The starting design is an antibody Fv that lays its CDR-H3 along the C-terminal strand of the target, the mitochondrial 10 kDa heat shock protein from Glossina. All structures and outcomes here come from computation, not from experiment.

Target: MAANAIKKVMPMLDRILVQRAEPMTATEGGIVLPESARSKMMQGTVIAVGPGARNHQNEHITPLIKKGDQVLLPGYGGTRVKMEDGKEYIIFRESDILAKYE

Starting design, numbered sequentially along each chain: VH: QVQLVQSGAEVKKPGSSVKVSCKASGGSIANQLISWVRQAPGQGLEWMGGIFLMLDILNYAQKFQGRVTITADESTSTAYMELSSLRSEDTAVYYCARARLIIKKKSGTILPIFNIWGQGTTVTVSS VL: QSALTQPASVSASPGQSITISCTGTSSDIGRYNGVSWYQQHPGKAPKLLIFDVSKRPSGVSHRFSGSKSGNTASLTISGLQAEDEADYYCASVATYFQAVFGTGTKVTVL

Co-folded model of the target and the binder:
Amino acid sequence: MAANAIKKVMPMLDRILVQRAEPMTATEGGIVLPESARSKMMQGTVIAVGPGARNHQNEHITPLIKKGDQVLLPGYGGTRVKMEDGKEYIIFRESDILAKYE
Amino acid sequence: QVQLVQSGAEVKKPGSSVKVSCKASGGSIANQLISWVRQAPGQGLEWMGGIFLMLDILNYAQKFQGRVTITADESTSTAYMELSSLRSEDTAVYYCARARLIIKKKSGTILPIFNIWGQGTTVTVSS
Amino acid sequence: QSALTQPASVSASPGQSITISCTGTSSDIGRYNGVSWYQQHPGKAPKLLIFDVSKRPSGVSHRFSGSKSGNTASLTISGLQAEDEADYYCASVATYFQAVFGTGTKVTVL
């Protein structure tokens, strides 16, 4: 039920649907971000990716973010999407994604 | 539309300063790493520095330390690069570029990937 | 933080393959798997071709491929076409969010 509803959500243009993920506790080498910045952020898993923003020639600029990516997000903003599974889902613009993990 | 739009060409005298603007559309400037890269005539690309307000990142290339100031204004979604004490060898095209950051989970290393570029601003320094 | 070394120019006929080298040190290319490649046509801003050594963004031709061995990254252009005539730059992370570009390679299609 909830998985089918999530699969039906298709972000438009430069929008990316993310599901809030458990915070990453540490990398093996540690995270190099300032501690003050880390407290203002959250992490998420990319559930769906729009086709990308359009350029002046009305062509889509394909984002570097793909479904399944783990991403660093601002702790504020985005558009909350309430789903039947009770999990937190948020739509962000691609430009609002702070970083991706690999 | 996703783009970075830079201010127009400038002609400057040696010893003066120039401030180039880079307006971001399609998102908040605070959530992006904006870097400045210059290219002298017939020369290669040279990274100058970058700013990422949300992550508290402000870095300058050693070559420009002390002469370059990079800032950003969230309210206007605009980044700025100011280069002081201009000399003839500062004649170049100055680009702003947005980088996607990749965090390597094992090492924690952060890699910038410059996937969106401004159109460039020509700065000519002549006596 | 010295520029990464690239050949100044490479030329070949249409349909041939070329490889552009990008040599750094154990402190940049040898240390990080984050080499990217950029194409620049005259009068235009650079365009991302390859990131993370070998990954292509959507919309970039499969004729472009990247690899790395030790302190040297390589960009290969197969099936060379007239539109591939441009300048090519590699880039890597140096330290503390600092980037470094290569010296650039002019590709000429004969």
């Amino acid at each position: 039920m909830a998985a089918n509803a999530i699969k039906k959500v298709m972000p438009m243009l430069d929008r990316i649907l993310v599901q809030r993920a458990e915070p990453m506790t540490a990398t093996e080498g540690g995270i190099v971000l300032p501690e003050s910045a880390r407290s203002k952020m959250m992490q998420g898993t990319v559930i769906a990716v729009g086709p990308g923003a359009r350029n002046h020639q009305n062509e889509h600029i394909t984002p570097l973010i793909k479904k399944g990516d783990q991403v660093l997000l601002p702790g504020y903003g985005g558009t909350r999407v309430k789903m039947e599974d009770g999990k937190e889902y948020i739509i962000f613009r691609e430009s609002d994604i702070l970083a991706k993990y690999e | 539309q996703v783009q970075l739009v830079q201010s127009g060409a400038e002609v400057k005298k040696p010893g003066s300063s120039v401030k180039v603007s880079c307006k971001a559309s399609g998102g908040s400037i605070a959530n992006q790493l904006i870097s400045w890269v210059r290219q002298a005539p017939g020369q290669g690309l040279e990274w100058m520095g970058g700013i990422f307000l949300m992550l508290d990142i402000l870095n300058y290339a050693q070559k420009f330390q002390g002469r370059v100031t990079i800032t950003a204004d969230e309210s206007t979604s605009t980044a700025y690069m100011e280069l002081s004490s201009l000399r003839s060898e500062d004649t170049a095209v100055y680009y702003c570029a947005r980088a996607r950051l990749i965090i390597k989970k094992k090492s924690g290393t952060i890699l910038p990937i410059f996937n969106i570029w401004g159109q460039g601003t020509t700065v000519t320094v002549s006596s | 933080q010295s520029a990464l070394t690239q050949p100044a120019s490479v030329s070949a006929s249409p349909g041939q393959s070329i490889t552009i080298s990008c040599t750094g040190t154990s402190s940049d290319i040898g240390r990080y798997n984050g080499v990217s490649w950029y194409q620049q046509h005259p009068g235009k801003a650079p365009k991302l071709l390859i990131f993370d050594v070998s990954k292509r963004p959507s919309g970039v031709s499969h004729r472009f491929s990247g690899s790395k061995s030790g302190n040297t990254a390589s960009l290969t252009i197969s099936g060379l076409q007239a539109e591939d005539e441009a300048d090519y730059y590699c880039a890597s992370v140096a330290t503390y969010f600092q980037a470094v570009f290569g010296t650039g390679t002019k590709v000429t299609v004969l």

Heavy-chain Leu101, Ile103 and Lys105 make backbone hydrogen bonds with target Lys100 and Glu102, much as neighbouring strands do in a sheet. Heavy-chain Arg98 and Arg100 form salt bridges with target Glu94, while CDR-H1 and CDR-H2 gather around target Leu98. Both chains rest against target Leu64.

With heavy-chain Asn31→Leu, the Fv is predicted to bind about equally well. Asn31 hydrogen-bonds to target Asp96 and lies against target Leu98. Leucine touches both but cannot make the hydrogen bond, which suggests that the bond is dispensable. The starting sequence remains the working design.

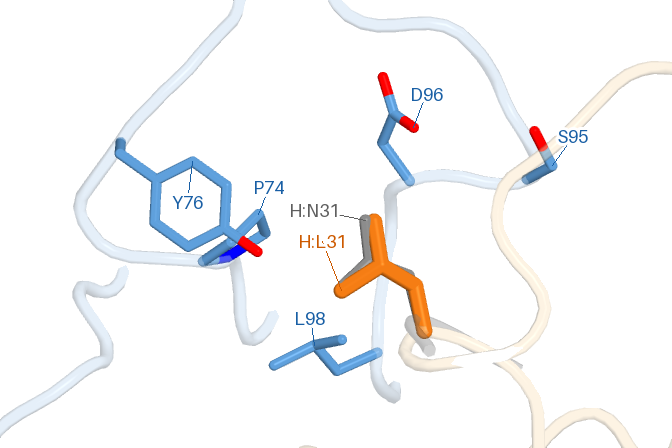
Heavy-chain Asn31→Leu, with the old side chain gray, the new one orange, and target residues including Asp96 and Leu98 blue. The close-ups each come from a single predicted structure, whose polar contacts are dashed; the text goes by what most predictions agree on, which may be fewer bonds.

Engineered into the working design, heavy-chain Phe52→Leu roughly preserves predicted binding. The ring sits against target Leu98, which the smaller leucine only grazes. New contacts with target Ser95 and Thr27 appear elsewhere and may compensate. Phe52 stays.

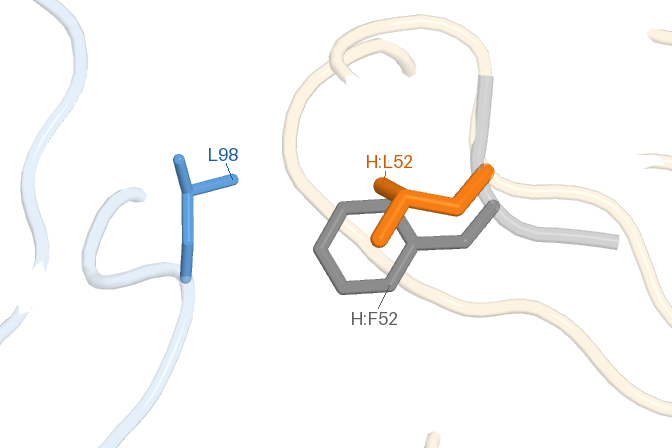
Heavy-chain Phe52→Leu beside target Leu98.

Given heavy-chain Asn31→Tyr and Ile103→Asn, the mutant is expected to fall far short of the working design. It cannot be placed reliably on the target, so there are no new contacts to read. Ile103 normally lies against target Ala99 and Tyr101, and a polar amide may suit that surface poorly, but the tyrosine could share the blame. Neither mutation is kept.

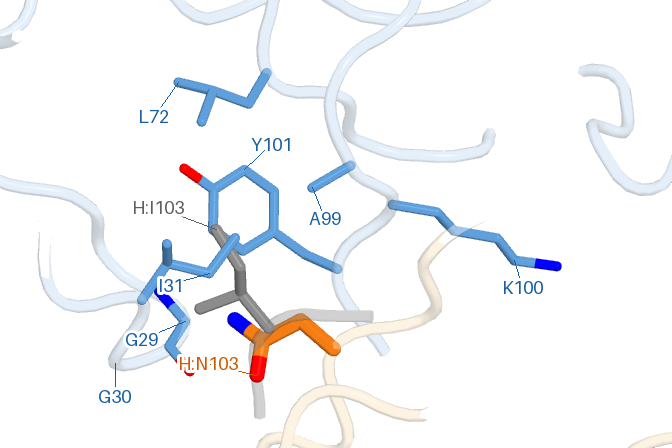
Heavy-chain Ile103→Asn with target Leu72, Ala99, Lys100 and Tyr101.

If heavy-chain Asp56→Glu is made, modelled binding stays about the same. The longer acid keeps the hydrogen bond to target Ser36, shifts from target Pro34 to Ala37, and reaches target Lys40 for a salt bridge. Surface charge pairs compete with water, which may be why this one adds little. Asp56 is retained.

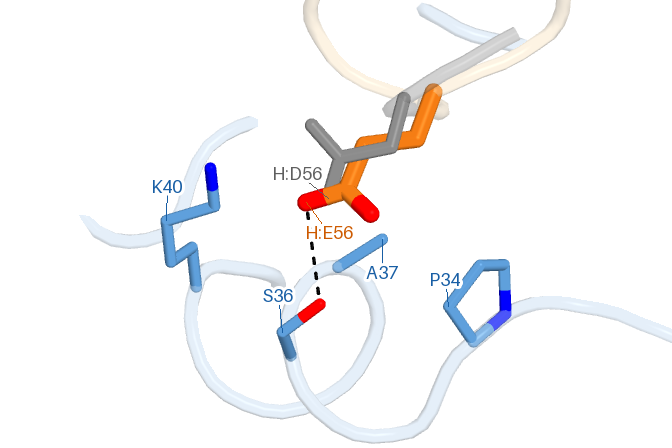
Heavy-chain Asp56→Glu among target Pro34, Ser36, Ala37 and Lys40.

Combining heavy-chain Asn31→Leu and Asp56→Glu leaves predicted binding essentially unchanged. The leucine again touches target Asp96 and Leu98. The glutamate holds only its hydrogen bond to target Ser36, so its earlier salt bridge looks fragile. The pair is not adopted.

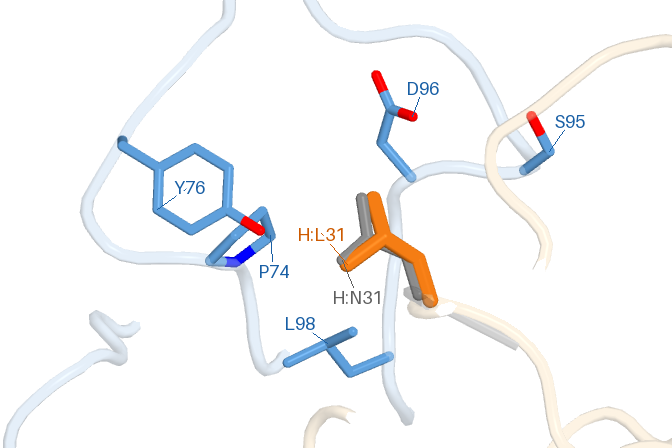
Heavy-chain Asn31→Leu in the double mutant, near target Asp96 and Leu98.

Given heavy-chain Leu101→Ile and light-chain Lys55→Arg, the mutant is expected to surpass the working design. Isoleucine keeps the contact with target Ala99 and the backbone bond to target Lys100. Arginine keeps the salt bridge to target Glu102, though it also approaches the like charges of target Lys66 and Lys100. Elsewhere, heavy-chain Gln32 meets target Ser95 and heavy-chain Ile110 meets target Val32. A β-branched residue favours strand geometry and might steady the pairing, but neither mutation is tested alone. Both are carried forward.

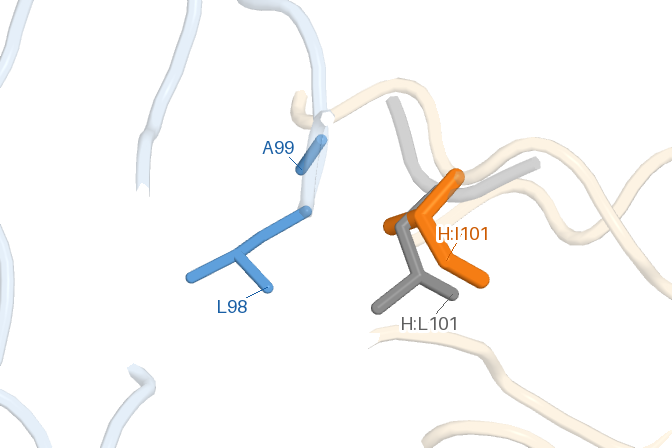
Heavy-chain Leu101→Ile next to target Leu98 and Ala99.

If heavy-chain Ile103→Leu and Lys104→Asn are made, the Fv is predicted to bind far worse. Leucine retains the backbone bonds but trades target Val32 for Ile31. Asparagine gives up the lysine's salt bridge to target Glu102 and hardly reaches that residue. The lost charge, the lost β-branching or both could be responsible, and the mutant is dropped.

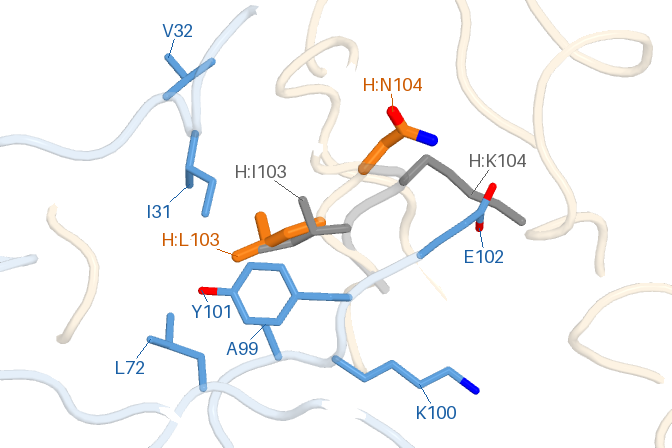
Heavy-chain Ile103→Leu and Lys104→Asn with target Ile31, Val32, Tyr101 and Glu102.

Introduced into the working design, heavy-chain Met54→Phe tightens computed binding. Methionine here contacts target Pro74 and Leu98. The ring keeps both and extends to target Lys40 and Met41, although neighbouring heavy-chain Leu55 lets go of the latter. A broad, rigid side chain appears to cover this largely nonpolar patch better. Phe54 joins the working design.

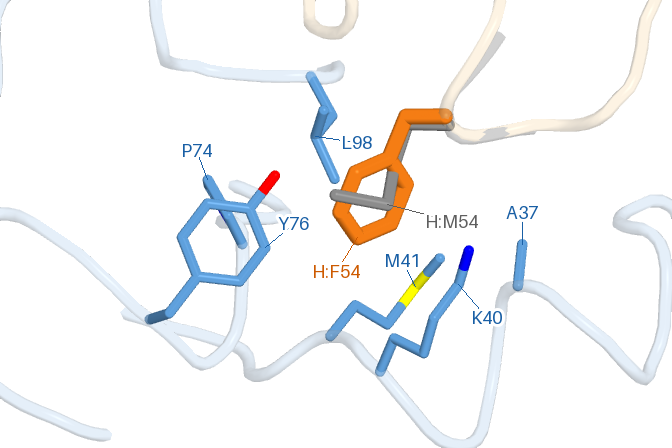
Heavy-chain Met54→Phe amid target Lys40, Met41, Pro74 and Leu98.

Given heavy-chain Asn31→Phe and Lys105→Tyr, the mutant is expected to bind less well than the working design. Phe31 adds target Pro74 and Tyr76 but loses the hydrogen bond to target Asp96. Tyr105 keeps its backbone bonds while its packing moves from target Tyr101 and Glu102 to Thr27. Heavy-chain Asn115 also loses a hydrogen bond to the backbone of target Thr62. The losses may outweigh the new aromatic contacts, and the working design is unchanged.

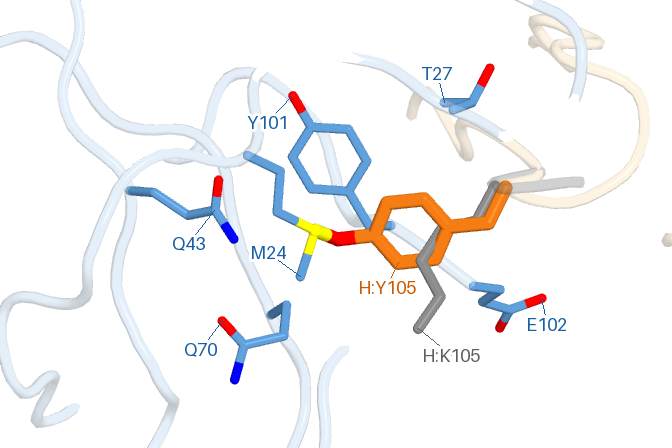
Heavy-chain Lys105→Tyr with target Met24, Thr27, Tyr101 and Glu102.

With heavy-chain Ile57→Leu and Lys105→Ser, the Fv is predicted to bind worse. Position 57 gives up only a faint touch on target Pro34. Serine still hydrogen-bonds to target Glu102, but lacks the lysine's packing against target Met24 and Tyr101 and its backbone bond to target Glu28. The shortened side chain seems the likelier cause, though it is not isolated. Both mutations are discarded.

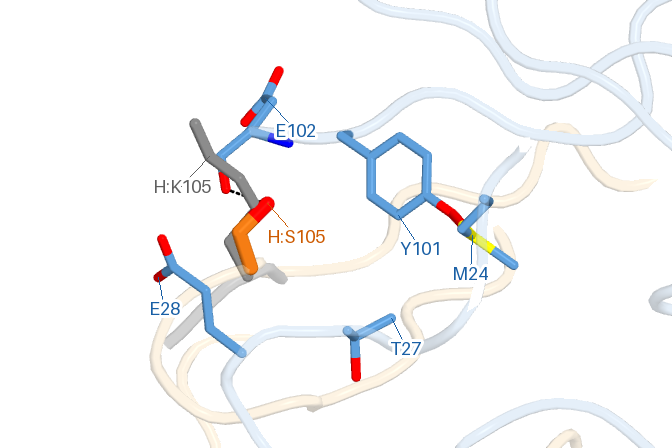
Heavy-chain Lys105→Ser near target Met24, Glu28, Tyr101 and Glu102.

Built into the working design, light-chain Phe97→Gly greatly loosens predicted binding. The ring only brushes target Leu33, too slight a contact to explain the loss. Adjacent light-chain Tyr96 also loses its hydrogen bond to the backbone of target Val32, so the phenylalanine may help hold the local loops in shape. It stays.

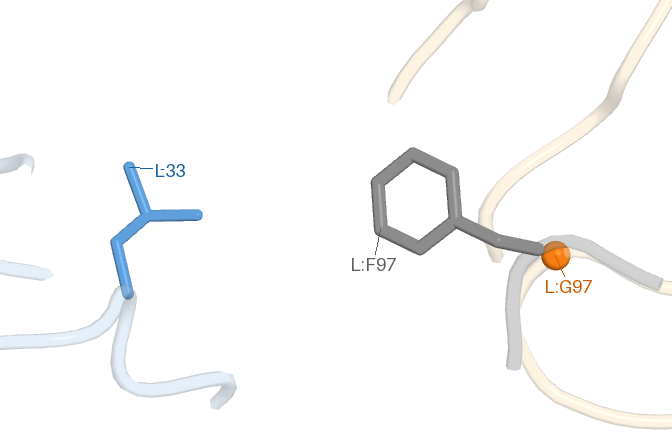
Light-chain Phe97→Gly beside target Leu33.

Given heavy-chain Arg98→Lys, Ile101→Tyr and Lys105→Ser, the mutant is expected to trail the working design by a wide margin. No dependable binding arrangement emerges. The mutations alter a salt-bridge partner of target Glu94, put a large ring where isoleucine meets target Ala99, and shorten the side chain lying on target Tyr101. Their effects cannot be separated, and none is kept.

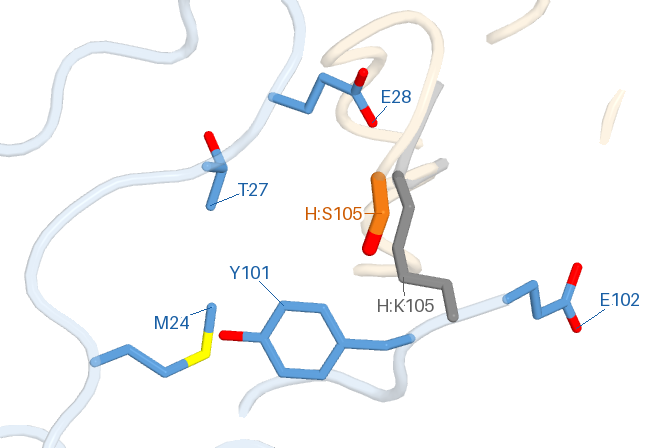
Heavy-chain Lys105→Ser in the triple mutant, with target Met24, Tyr101 and Glu102.

If heavy-chain Gly27→Ser and Ser28→Leu are made, the Fv is modelled to bind about as well as before. Backbone hydrogen bonds to target Ser95 and Asp96 give way to glancing contacts with that serine, while light-chain Phe97 settles onto target Leu33. This edge of CDR-H1 seems tolerant, but the pair is not taken up.

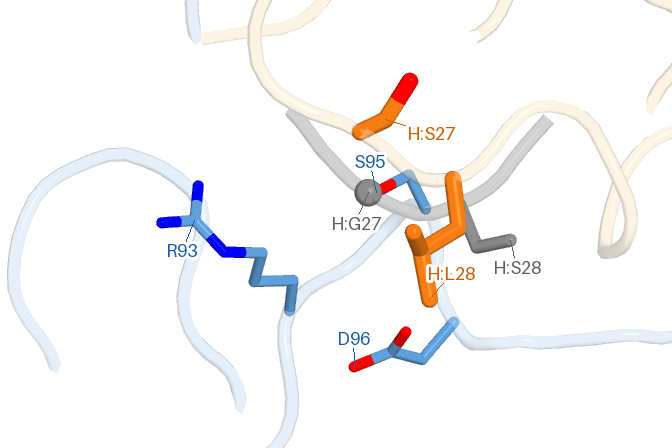
Heavy-chain Gly27→Ser and Ser28→Leu by target Arg93, Ser95 and Asp96.

Engineered in together, heavy-chain Asn31→Phe, heavy-chain Lys105→Tyr and light-chain Thr95→Gly tighten predicted binding. Phe31 leaves target Asp96 and covers target Pro74, Tyr76 and Leu98. Tyr105 lies on target Thr27 and Glu28 with its backbone bonds intact. The heavy-chain pair alone is unfavourable, so the glycine makes the difference in this background, although position 95 has no stable target contact before or after. It may let the loops settle, since light-chain Phe97 now rests on target Leu33 and heavy-chain Ile103 on target Val32. All three enter the working design.

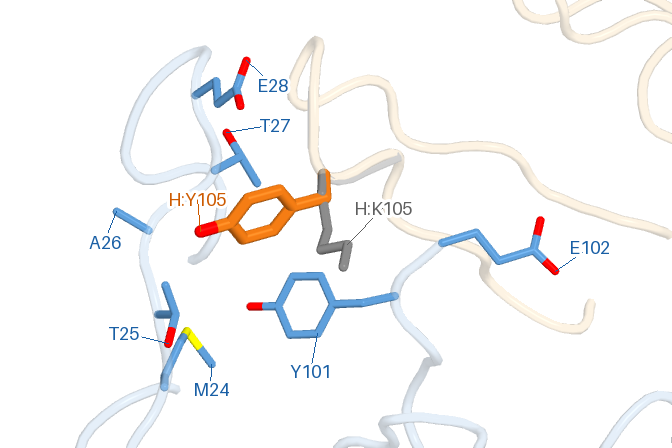
Heavy-chain Lys105→Tyr alongside target Met24 to Glu28, Tyr101 and Glu102.

Given heavy-chain Ser107→Asn and light-chain Phe51→Tyr, the mutant is expected to roughly equal the working design. Asparagine, like serine, just skims target Thr27 and Gly29. Either ring at position 51 sits on target Leu64, so the hydroxyl appears to add little. Neither mutation is adopted.

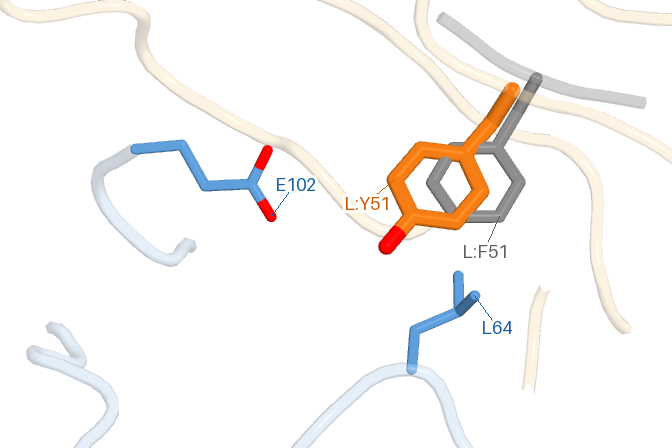
Light-chain Phe51→Tyr with target Leu64 and Glu102.

If heavy-chain Phe31→Val and Ile101→Trp are made, predicted binding is far worse, and the mutant's position on the target is uncertain. Valine may be too short to span target Pro74, Tyr76 and Leu98, and tryptophan may crowd the strand pairing at target Ala99. Either could account for the result, and both are rejected.

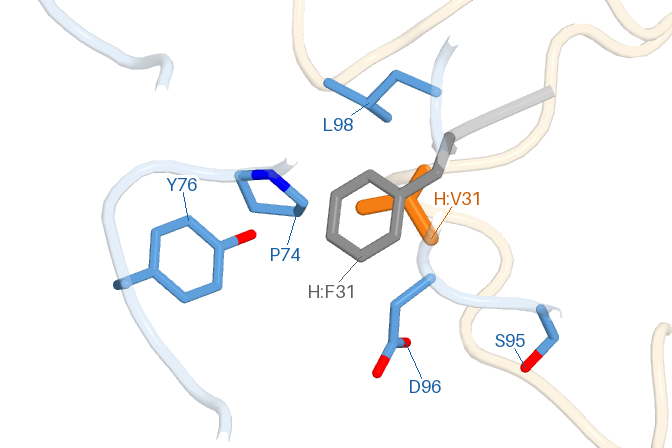
Heavy-chain Phe31→Val near target Pro74, Tyr76 and Leu98.

Placed in the working design, heavy-chain Gly26→His and Ile101→Asp sharply weaken computed binding, again without a trustworthy complex. Gly26 only grazes target Arg93 and Ser95, though glycine can matter for loop shape. Aspartate would bring a charge, and a poor strand former, to the nonpolar contact with target Ala99. Neither effect is isolated, and neither mutation is kept.

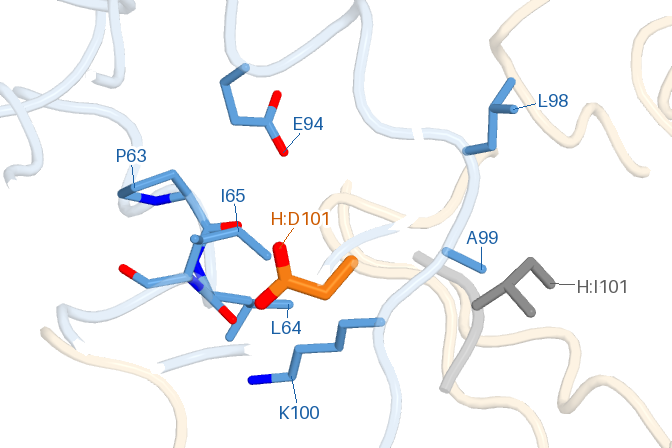
Heavy-chain Ile101→Asp, with the mutant overlaid on the earlier design's pose, near target Leu64, Leu98, Ala99 and Lys100.

The best design overall carries heavy-chain Asn31→Phe, Met54→Phe, Leu101→Ile and Lys105→Tyr, with light-chain Lys55→Arg and Thr95→Gly. It is predicted to bind far better than the start, and its interface is modelled with confidence.

Final design: VH: QVQLVQSGAEVKKPGSSVKVSCKASGGSIAFQLISWVRQAPGQGLEWMGGIFLFLDILNYAQKFQGRVTITADESTSTAYMELSSLRSEDTAVYYCARARIIIKYKSGTILPIFNIWGQGTTVTVSS VL: QSALTQPASVSASPGQSITISCTGTSSDIGRYNGVSWYQQHPGKAPKLLIFDVSRRPSGVSHRFSGSKSGNTASLTISGLQAEDEADYYCASVAGYFQAVFGTGTKVTVL

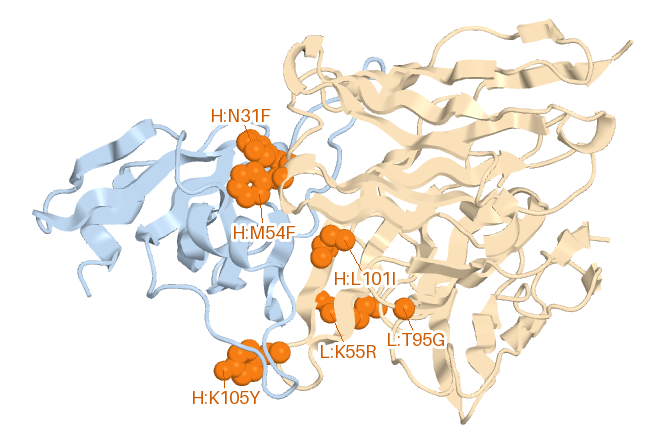
The whole final complex, with the target pale blue, the binder pale orange, and side chains that differ from the start as orange spheres.

The predictions favour a CDR-H3 that pairs backbone to backbone with target Lys100 and Glu102, with isoleucines at heavy-chain 101 and 103 over target Ala99. Positive side chains flank this pairing: heavy-chain Arg98 and Arg100 for target Glu94, and heavy-chain Lys104 and light-chain Arg55 for target Glu102.

They also favour aromatic cover for target Pro74, Tyr76 and Leu98, most clearly from heavy-chain Phe54. Heavy-chain Phe31 and Tyr105 are favoured as a pair only alongside light-chain Gly95, and light-chain 97 is best left with its ring near target Leu33.

The swaps tried at heavy-chain 27, 28, 52, 56 and 107 and at light-chain 51 make little predicted difference. The changes to avoid are glycine at light-chain 97 and, on the weaker evidence of combined mutations, a bulky aromatic or acidic residue at heavy-chain 101, replacement of heavy-chain Ile103 or Lys104, and serine at heavy-chain 105.